The target was a bacterial carrier domain-containing protein, possibly a single domain of it. Its site was mostly helical, with a hydrophobic patch bordered by acidic side chains.

Target sequence: MQDRIRAVMAQIFNVEAGSITADSSPETIERWDSLRHMQLVLAMEEEFGITFSDDDIPELLSLRAIEESIGQLAP

Starting minibinder, 92 residues: MSEEEREEREAWKEILRQLYRIIKVAVRLEKAPEEERRRIYEEFLRELRKLREILRRMPREIARRILRSIKGFLDYLFEVLEKYLREEAEEQ

The two are predicted to dock like this:
Amino acid sequence: MQDRIRAVMAQIFNVEAGSITADSSPETIERWDSLRHMQLVLAMEEEFGITFSDDDIPELLSLRAIEESIGQLAP
Amino acid sequence: MSEEEREEREAWKEILRQLYRIIKVAVRLEKAPEEERRRIYEEFLRELRKLREILRRMPREIARRILRSIKGFLDYLFEVLEKYLREEAEEQ
């Protein structure tokens, strides 16, 4: 699961997957702007076959938070 | 954290929820069959109006900072609108 999340993040943000840590966030990844945040969310929904709640979207601000949310939603 | 920082953080959360709603409709519009395109486009416009209302309700200074920060997203929305209008003209 985590390796798949990192791969999607690396593609969306155009960074090396190895540079992404659990605390990676919009403050540590410069390319993590509002457009790429939404593209990332959509890519995660497609990759894992899930749909985030609207209320979850503002909380998806780190790899750790994203992984935890997907883990609760994925079959 | 200061009161102003907390207020701006909450404003950002509301904005992010609305941007998510907008991009989901935008993707549906891009994939829409011809007979659904107008209906989904009208839904897209309604979601854009909701973003405008959210920005109107917050302090002007916070709205300005948010608008600057989401410029790339707004450029993307303009591209979606232009594509729709171009494709409508081609089908006429």
């Amino acid at each position: 699961m985590q390796d798949r999340i990192r791969a999607v993040m690396a593609q969306i943000f155009n960074v090396e997957a190895g540079s992404i840590t659990a605390d990676s966030s919009p403050e540590t990844i410069e390319r993590w702007d509002s457009l790429r945040h939404m593209q990332l969310v959509l890519a995660m929904e497609e990759e894992f076959g899930i749909t985030f709640s609207d209320d979850d979207i503002p909380e998806l601000l780190s790899l750790r938070a994203i992984e935890e949310s997907i883990g609760q939603l994925a079959p | 954290m200061s009161e102003e920082e907390r207020e701006e953080r909450e404003a950002w959360k509301e904005i992010l929820r609305q941007l998510y709603r907008i991009i989901k409709v935008a993707v549906r519009l891009e994939k829409a069959p011809e007979e659904e395109r107008r209906r989904i486009y009208e839904e897209f416009l309604r979601e854009l109006r909701k973003l405008r209302e959210i920005l109107r309700r917050m302090p002007r200074e916070i709205a300005r900072r948010i608008l600057r920060s989401i410029k790339g997203f707004l450029d993307y929305l303009f591209e979606v609108l232009e594509k729709y209008l171009r494709e409508e003209a081609e089908e006429q």

Nothing was measured in a lab: structures were predicted, and each outcome was judged from a computed score for the interface.

The binder started with L16, L19 and I23 of helix 1 gathered around the target's M38, and Y20 lying between the target's V41 and I57. Its K13, R21 and K24 formed salt bridges with target residues E59, D54 and E45, respectively. Helix 3 added I70, F73 and Y76 near the target's S34 and L35. Each substitution below was made in the binder, on the best design so far, and judged against that design.

## Design 1: I23→E

With I23→E, computed binding went down sharply. The isoleucine had rested against the target's M38 and L42, whereas the variant could not be placed reliably on the target. A charged carboxylate was probably costly to bury between those hydrophobic side chains.

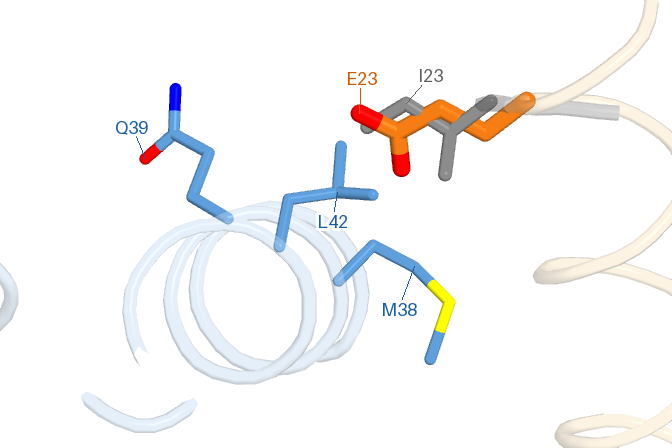
I23→E, with the old side chain in gray, the new one in orange, and target residues M38, Q39 and L42 in blue. Here and below, any dashes link polar atoms that lie close in one sampled model; the text follows the consensus of the predictions, so the two can differ.

## Design 2: K13→Y

The K13→Y design was far inferior by the score. Lysine had lain along the target's P58 and paired with E59, and without it the binding mode became uncertain. Tyrosine cannot form that salt bridge, which may explain the drop.

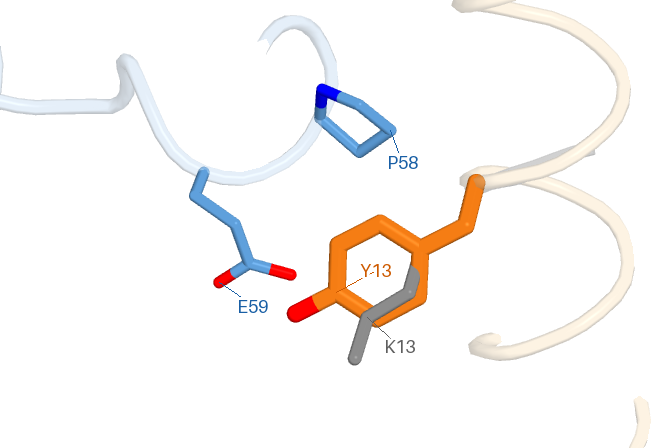
K13→Y near target P58 and E59, with the variant laid onto the earlier design's pose.

## Design 3: F73→Y

Predicted binding was greatly reduced by F73→Y in helix 3. Both rings contacted the target's L35 and M38, so the contacts did not explain the result. One possibility is that the added hydroxyl was poorly accommodated in nonpolar surroundings.

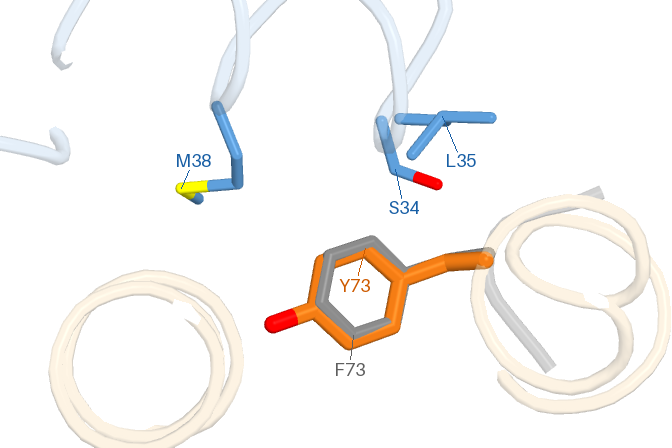
F73→Y beside target residues S34, L35 and M38.

## Design 4: Y20→Q

Y20→Q brought computed binding down steeply. The tyrosine had touched the target's V41, E45, D54 and I57, with hydrogen bonds to E45 and the backbone of F52. The variant had no dependable docked arrangement, likely because glutamine offers neither the ring's surface nor its reach.

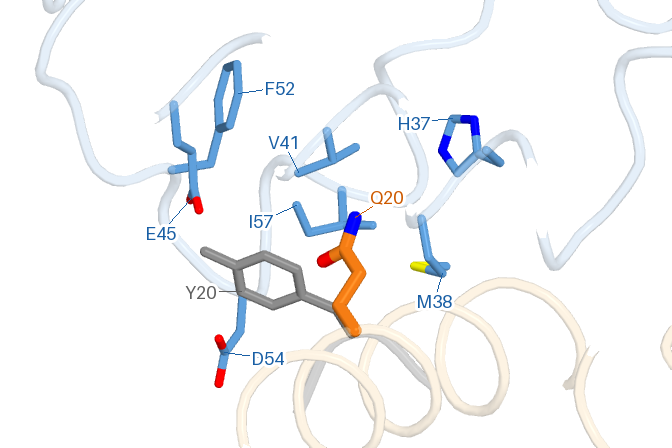
Y20→Q overlaid on the earlier pose, among target residues including V41, E45, F52, D54 and I57.

## Design 5: R17→D

The charge reversal R17→D left predicted binding much reduced. Arginine had leaned on the target's D54 and P58, while the aspartate variant gave no convincing complex. Its shorter side chain probably gave up that packing, and its charge may have been repelled by the target's D54 and D55.

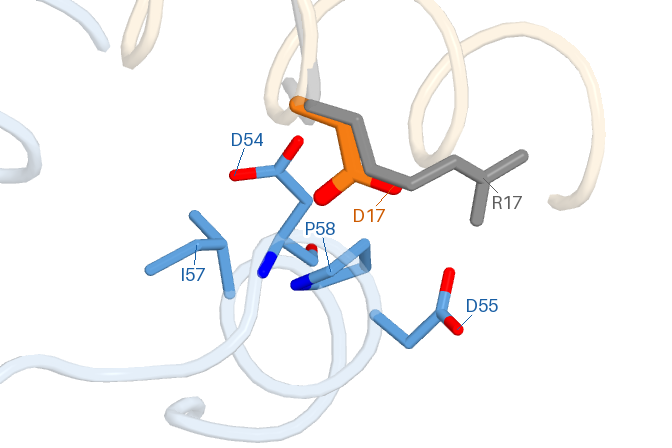
R17→D superimposed on the earlier pose, with target D54, D55, I57 and P58.

## Design 6: I23→L

By the score, I23→L was far inferior. The binder's position became uncertain once isoleucine no longer met the target's M38 and L42. Since leucine has the same size and similar hydrophobicity, the branching of the side chain appeared to matter here.

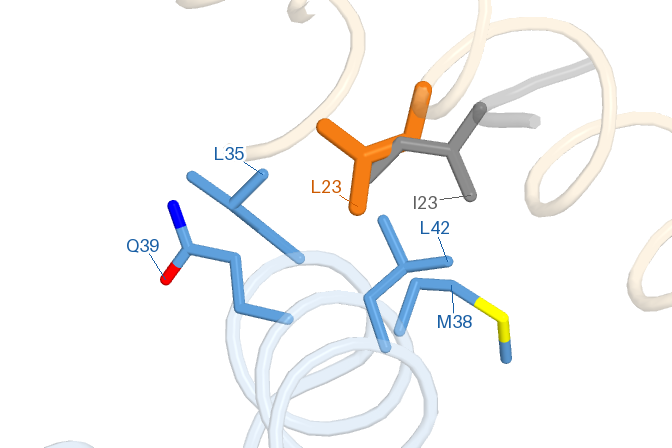
I23→L facing target L35, M38, Q39 and L42.

## Design 7: I23→W

Computed binding went far down with I23→W, and no reliable complex emerged. The indole may have been too bulky for the space beside the target's M38 and L42. Together with the glutamate and leucine results, this suggested a close fit to isoleucine's shape.

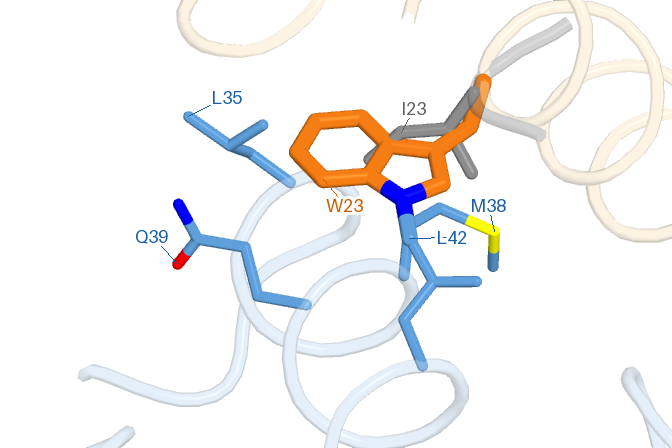
I23→W shown with target L35, M38, Q39 and L42.

## Design 8: L19→F

The substitution L19→F strongly reduced predicted binding. Leucine had sat against the target's M38, but the phenylalanine variant found no well-defined placement. A broad, rigid ring plausibly crowded this part of the interface.

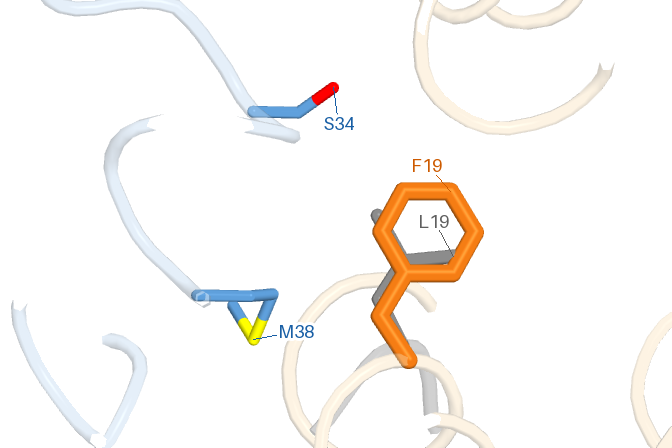
L19→F next to target S34 and M38.

## Design 9: I70→A

I70→A gave a design that was much inferior by the score. Isoleucine had packed against the target's S34, which alanine only grazed. The binder's W12 gained contact with S34, and its Y20 with the target's M38, but these apparently did not make up for the bulk lost from helix 3.

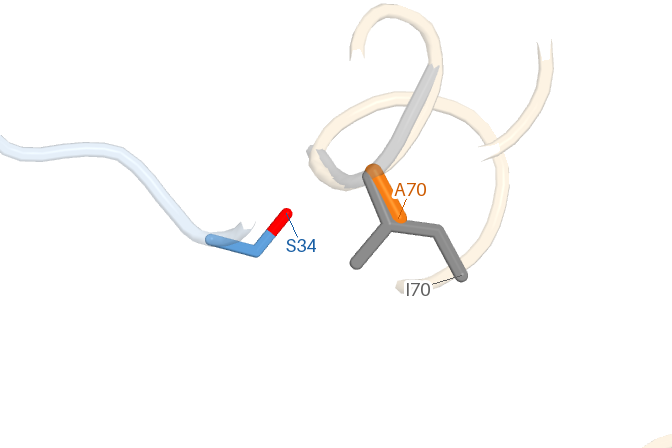
I70→A alongside target S34.

## Design 10: R17→L

After R17→L, computed binding went down heavily. Arginine's packing on the target's D54 and P58 gave way to an uncertain pose. Leucine adds no negative charge, so repulsion alone seemed not to account for this position: arginine's length or positive charge probably contributed.

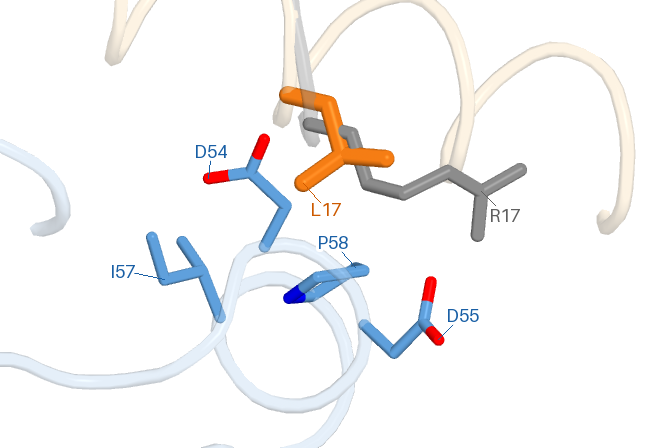
R17→L near target D54, D55, I57 and P58.

## Design 11: K13→L

Predicted binding was sharply reduced with K13→L, and the variant's placement was unreliable. Leucine might mimic lysine's hydrocarbon stem against the target's P58, but it cannot pair with E59. As with tyrosine, the result pointed to a need for positive charge.

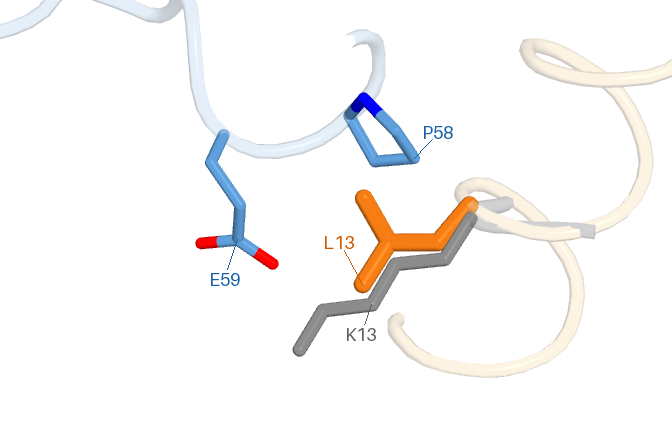
K13→L set onto the earlier pose, beside target P58 and E59.

## Design 12: L19→M

L19→M left predicted binding essentially unchanged. Methionine kept the contact with the target's M38 and also reached S34. However, the binder's K13 lost its salt bridge to the target's E59, and its L16 lost contact with M38. Gains and losses may have cancelled, and the substitution was not kept.

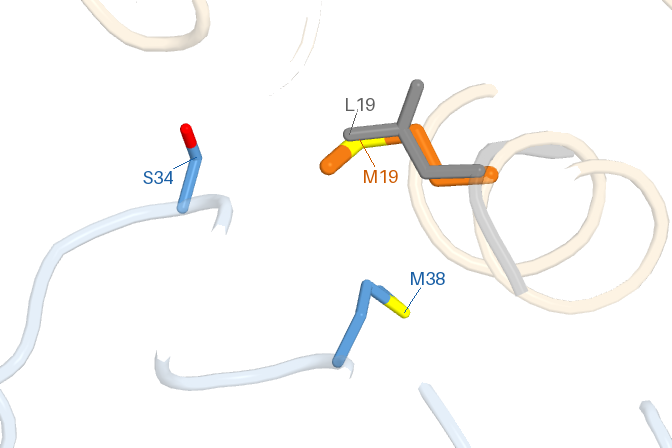
L19→M with target residues S34 and M38.

## Design 13: L16→I

The L16→I design was inferior by a wide margin in the score. Isoleucine retained leucine's contacts with the target's M38 and P58 and added I57, so the contacts offered no explanation. Branching next to the backbone may have suited the helix or the local fit less well.

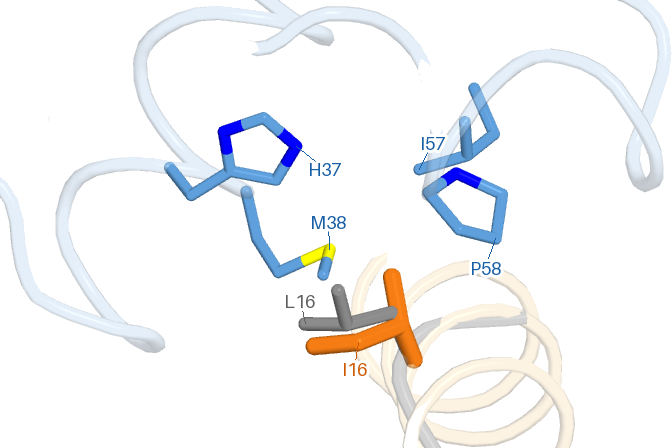
L16→I among target H37, M38, I57 and P58.

## Design 14: R17→P

R17→P sent computed binding far down, leaving no trustworthy pose. Like aspartate and leucine, proline removed the long, positive side chain that had met the target's D54 and P58. Lacking a backbone amide hydrogen, it may also have distorted helix 1.

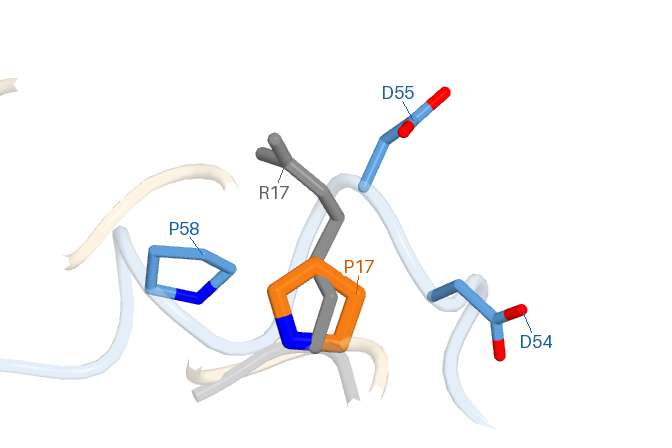
R17→P mapped onto the earlier pose, with target D54, D55 and P58.

## Design 15: Y20→D

A large reduction in predicted binding followed Y20→D, and the complex was poorly defined. Aspartate, like glutamine, was probably too short to replace tyrosine's packing and hydrogen bonds, and it brought a negative charge toward the target's E45 and D54. The starting sequence remained the best design so far.

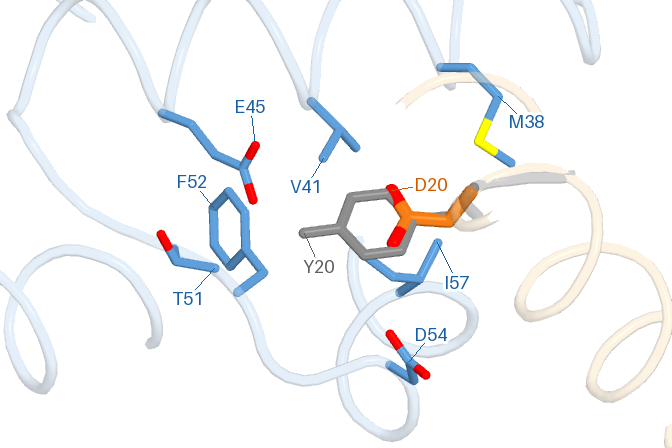
Y20→D placed on the earlier pose, with target residues including V41, E45, F52, D54 and I57.

## Design 16: W12→Y

With W12→Y, computed binding went up. Tryptophan had made no consistent target contact, and tyrosine only brushed the target's S34, so the contacts said little about the gain. A smaller, more polar ring may have sat more easily at the interface edge. This became the best design so far, and Y12 was carried forward.

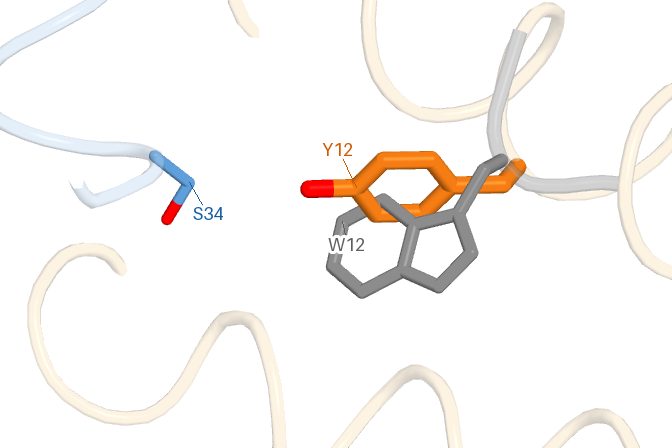
W12→Y near target S34.

## Design 17: V27→P

Added to the Y12 design, V27→P was far inferior by the score and was not kept. Valine and proline both made only marginal contact with the target's L42. The cost therefore more likely came from proline disturbing helix 1, about a turn from the binder's I23 and K24.

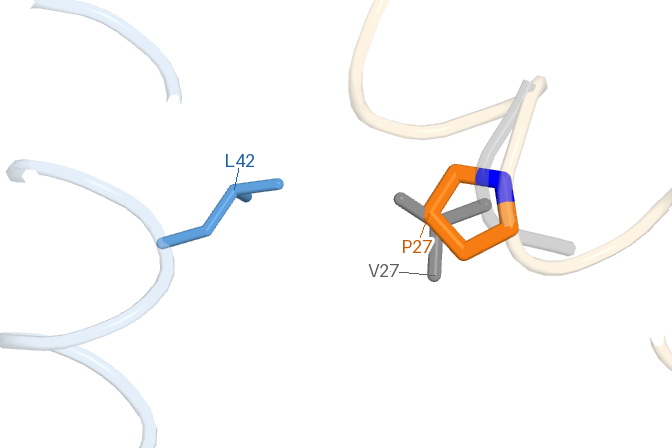
V27→P beside target L42.

## Design 18: L19→Q

L19→Q improved predicted binding over the Y12 design and was kept. Glutamine still lay against the target's M38 and added a hydrogen bond to S34, although the binder's I70 lost its packing on that serine. Given the phenylalanine and methionine results, this position seemed to accept a nonaromatic chain of moderate size and to reward a polar tip.

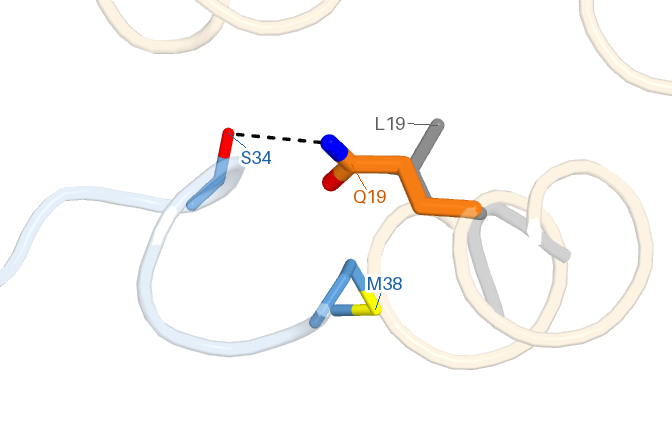
L19→Q alongside target S34 and M38.

## The final design and what the target favors

The best design overall combined W12→Y and L19→Q. It was far superior to the start by the score, and its interface was predicted with confidence.

Final sequence: MSEEEREEREAYKEILRQQYRIIKVAVRLEKAPEEERRRIYEEFLRELRKLREILRRMPREIARRILRSIKGFLDYLFEVLEKYLREEAEEQ

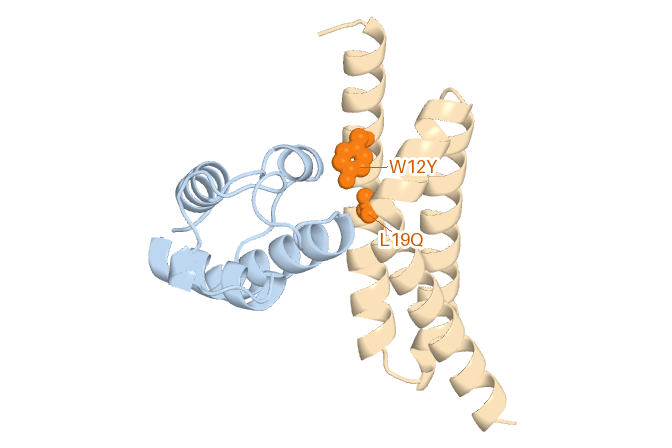
The whole final complex, with the target in pale blue, the binder in pale orange and the changed side chains, Y12 and Q19, as orange spheres.

The predictions favored closely fitted hydrophobic side chains over the target's nonpolar patch: binder L16 on M38 and P58, I23 on M38 and L42, and F73 on L35 and M38. Position 20 called for tyrosine, which combined broad packing with hydrogen bonds to the target's E45 and F52 backbone. Near the target's S34, the preference was for glutamine at 19, tyrosine over tryptophan at 12, and isoleucine over alanine at 70.

Along the acidic border, the predictions favored long, positive side chains. In the final model, binder K13 paired with the target's E59, and R17 with D55, a salt bridge absent at the start. The binder's R21 and K24 kept their salt bridges and Y76 its contact with the target's L35, though these positions were never varied.

The changes to avoid, by these predictions, were loss of positive charge at 13 or 17, shorter polar residues at 20, charge at 23, bulky rings at 19 or 23, and proline within helix 1. Even the conservative I23→L, L16→I and F73→Y greatly reduced predicted binding, so chemical similarity was a poor guide around the target's M38.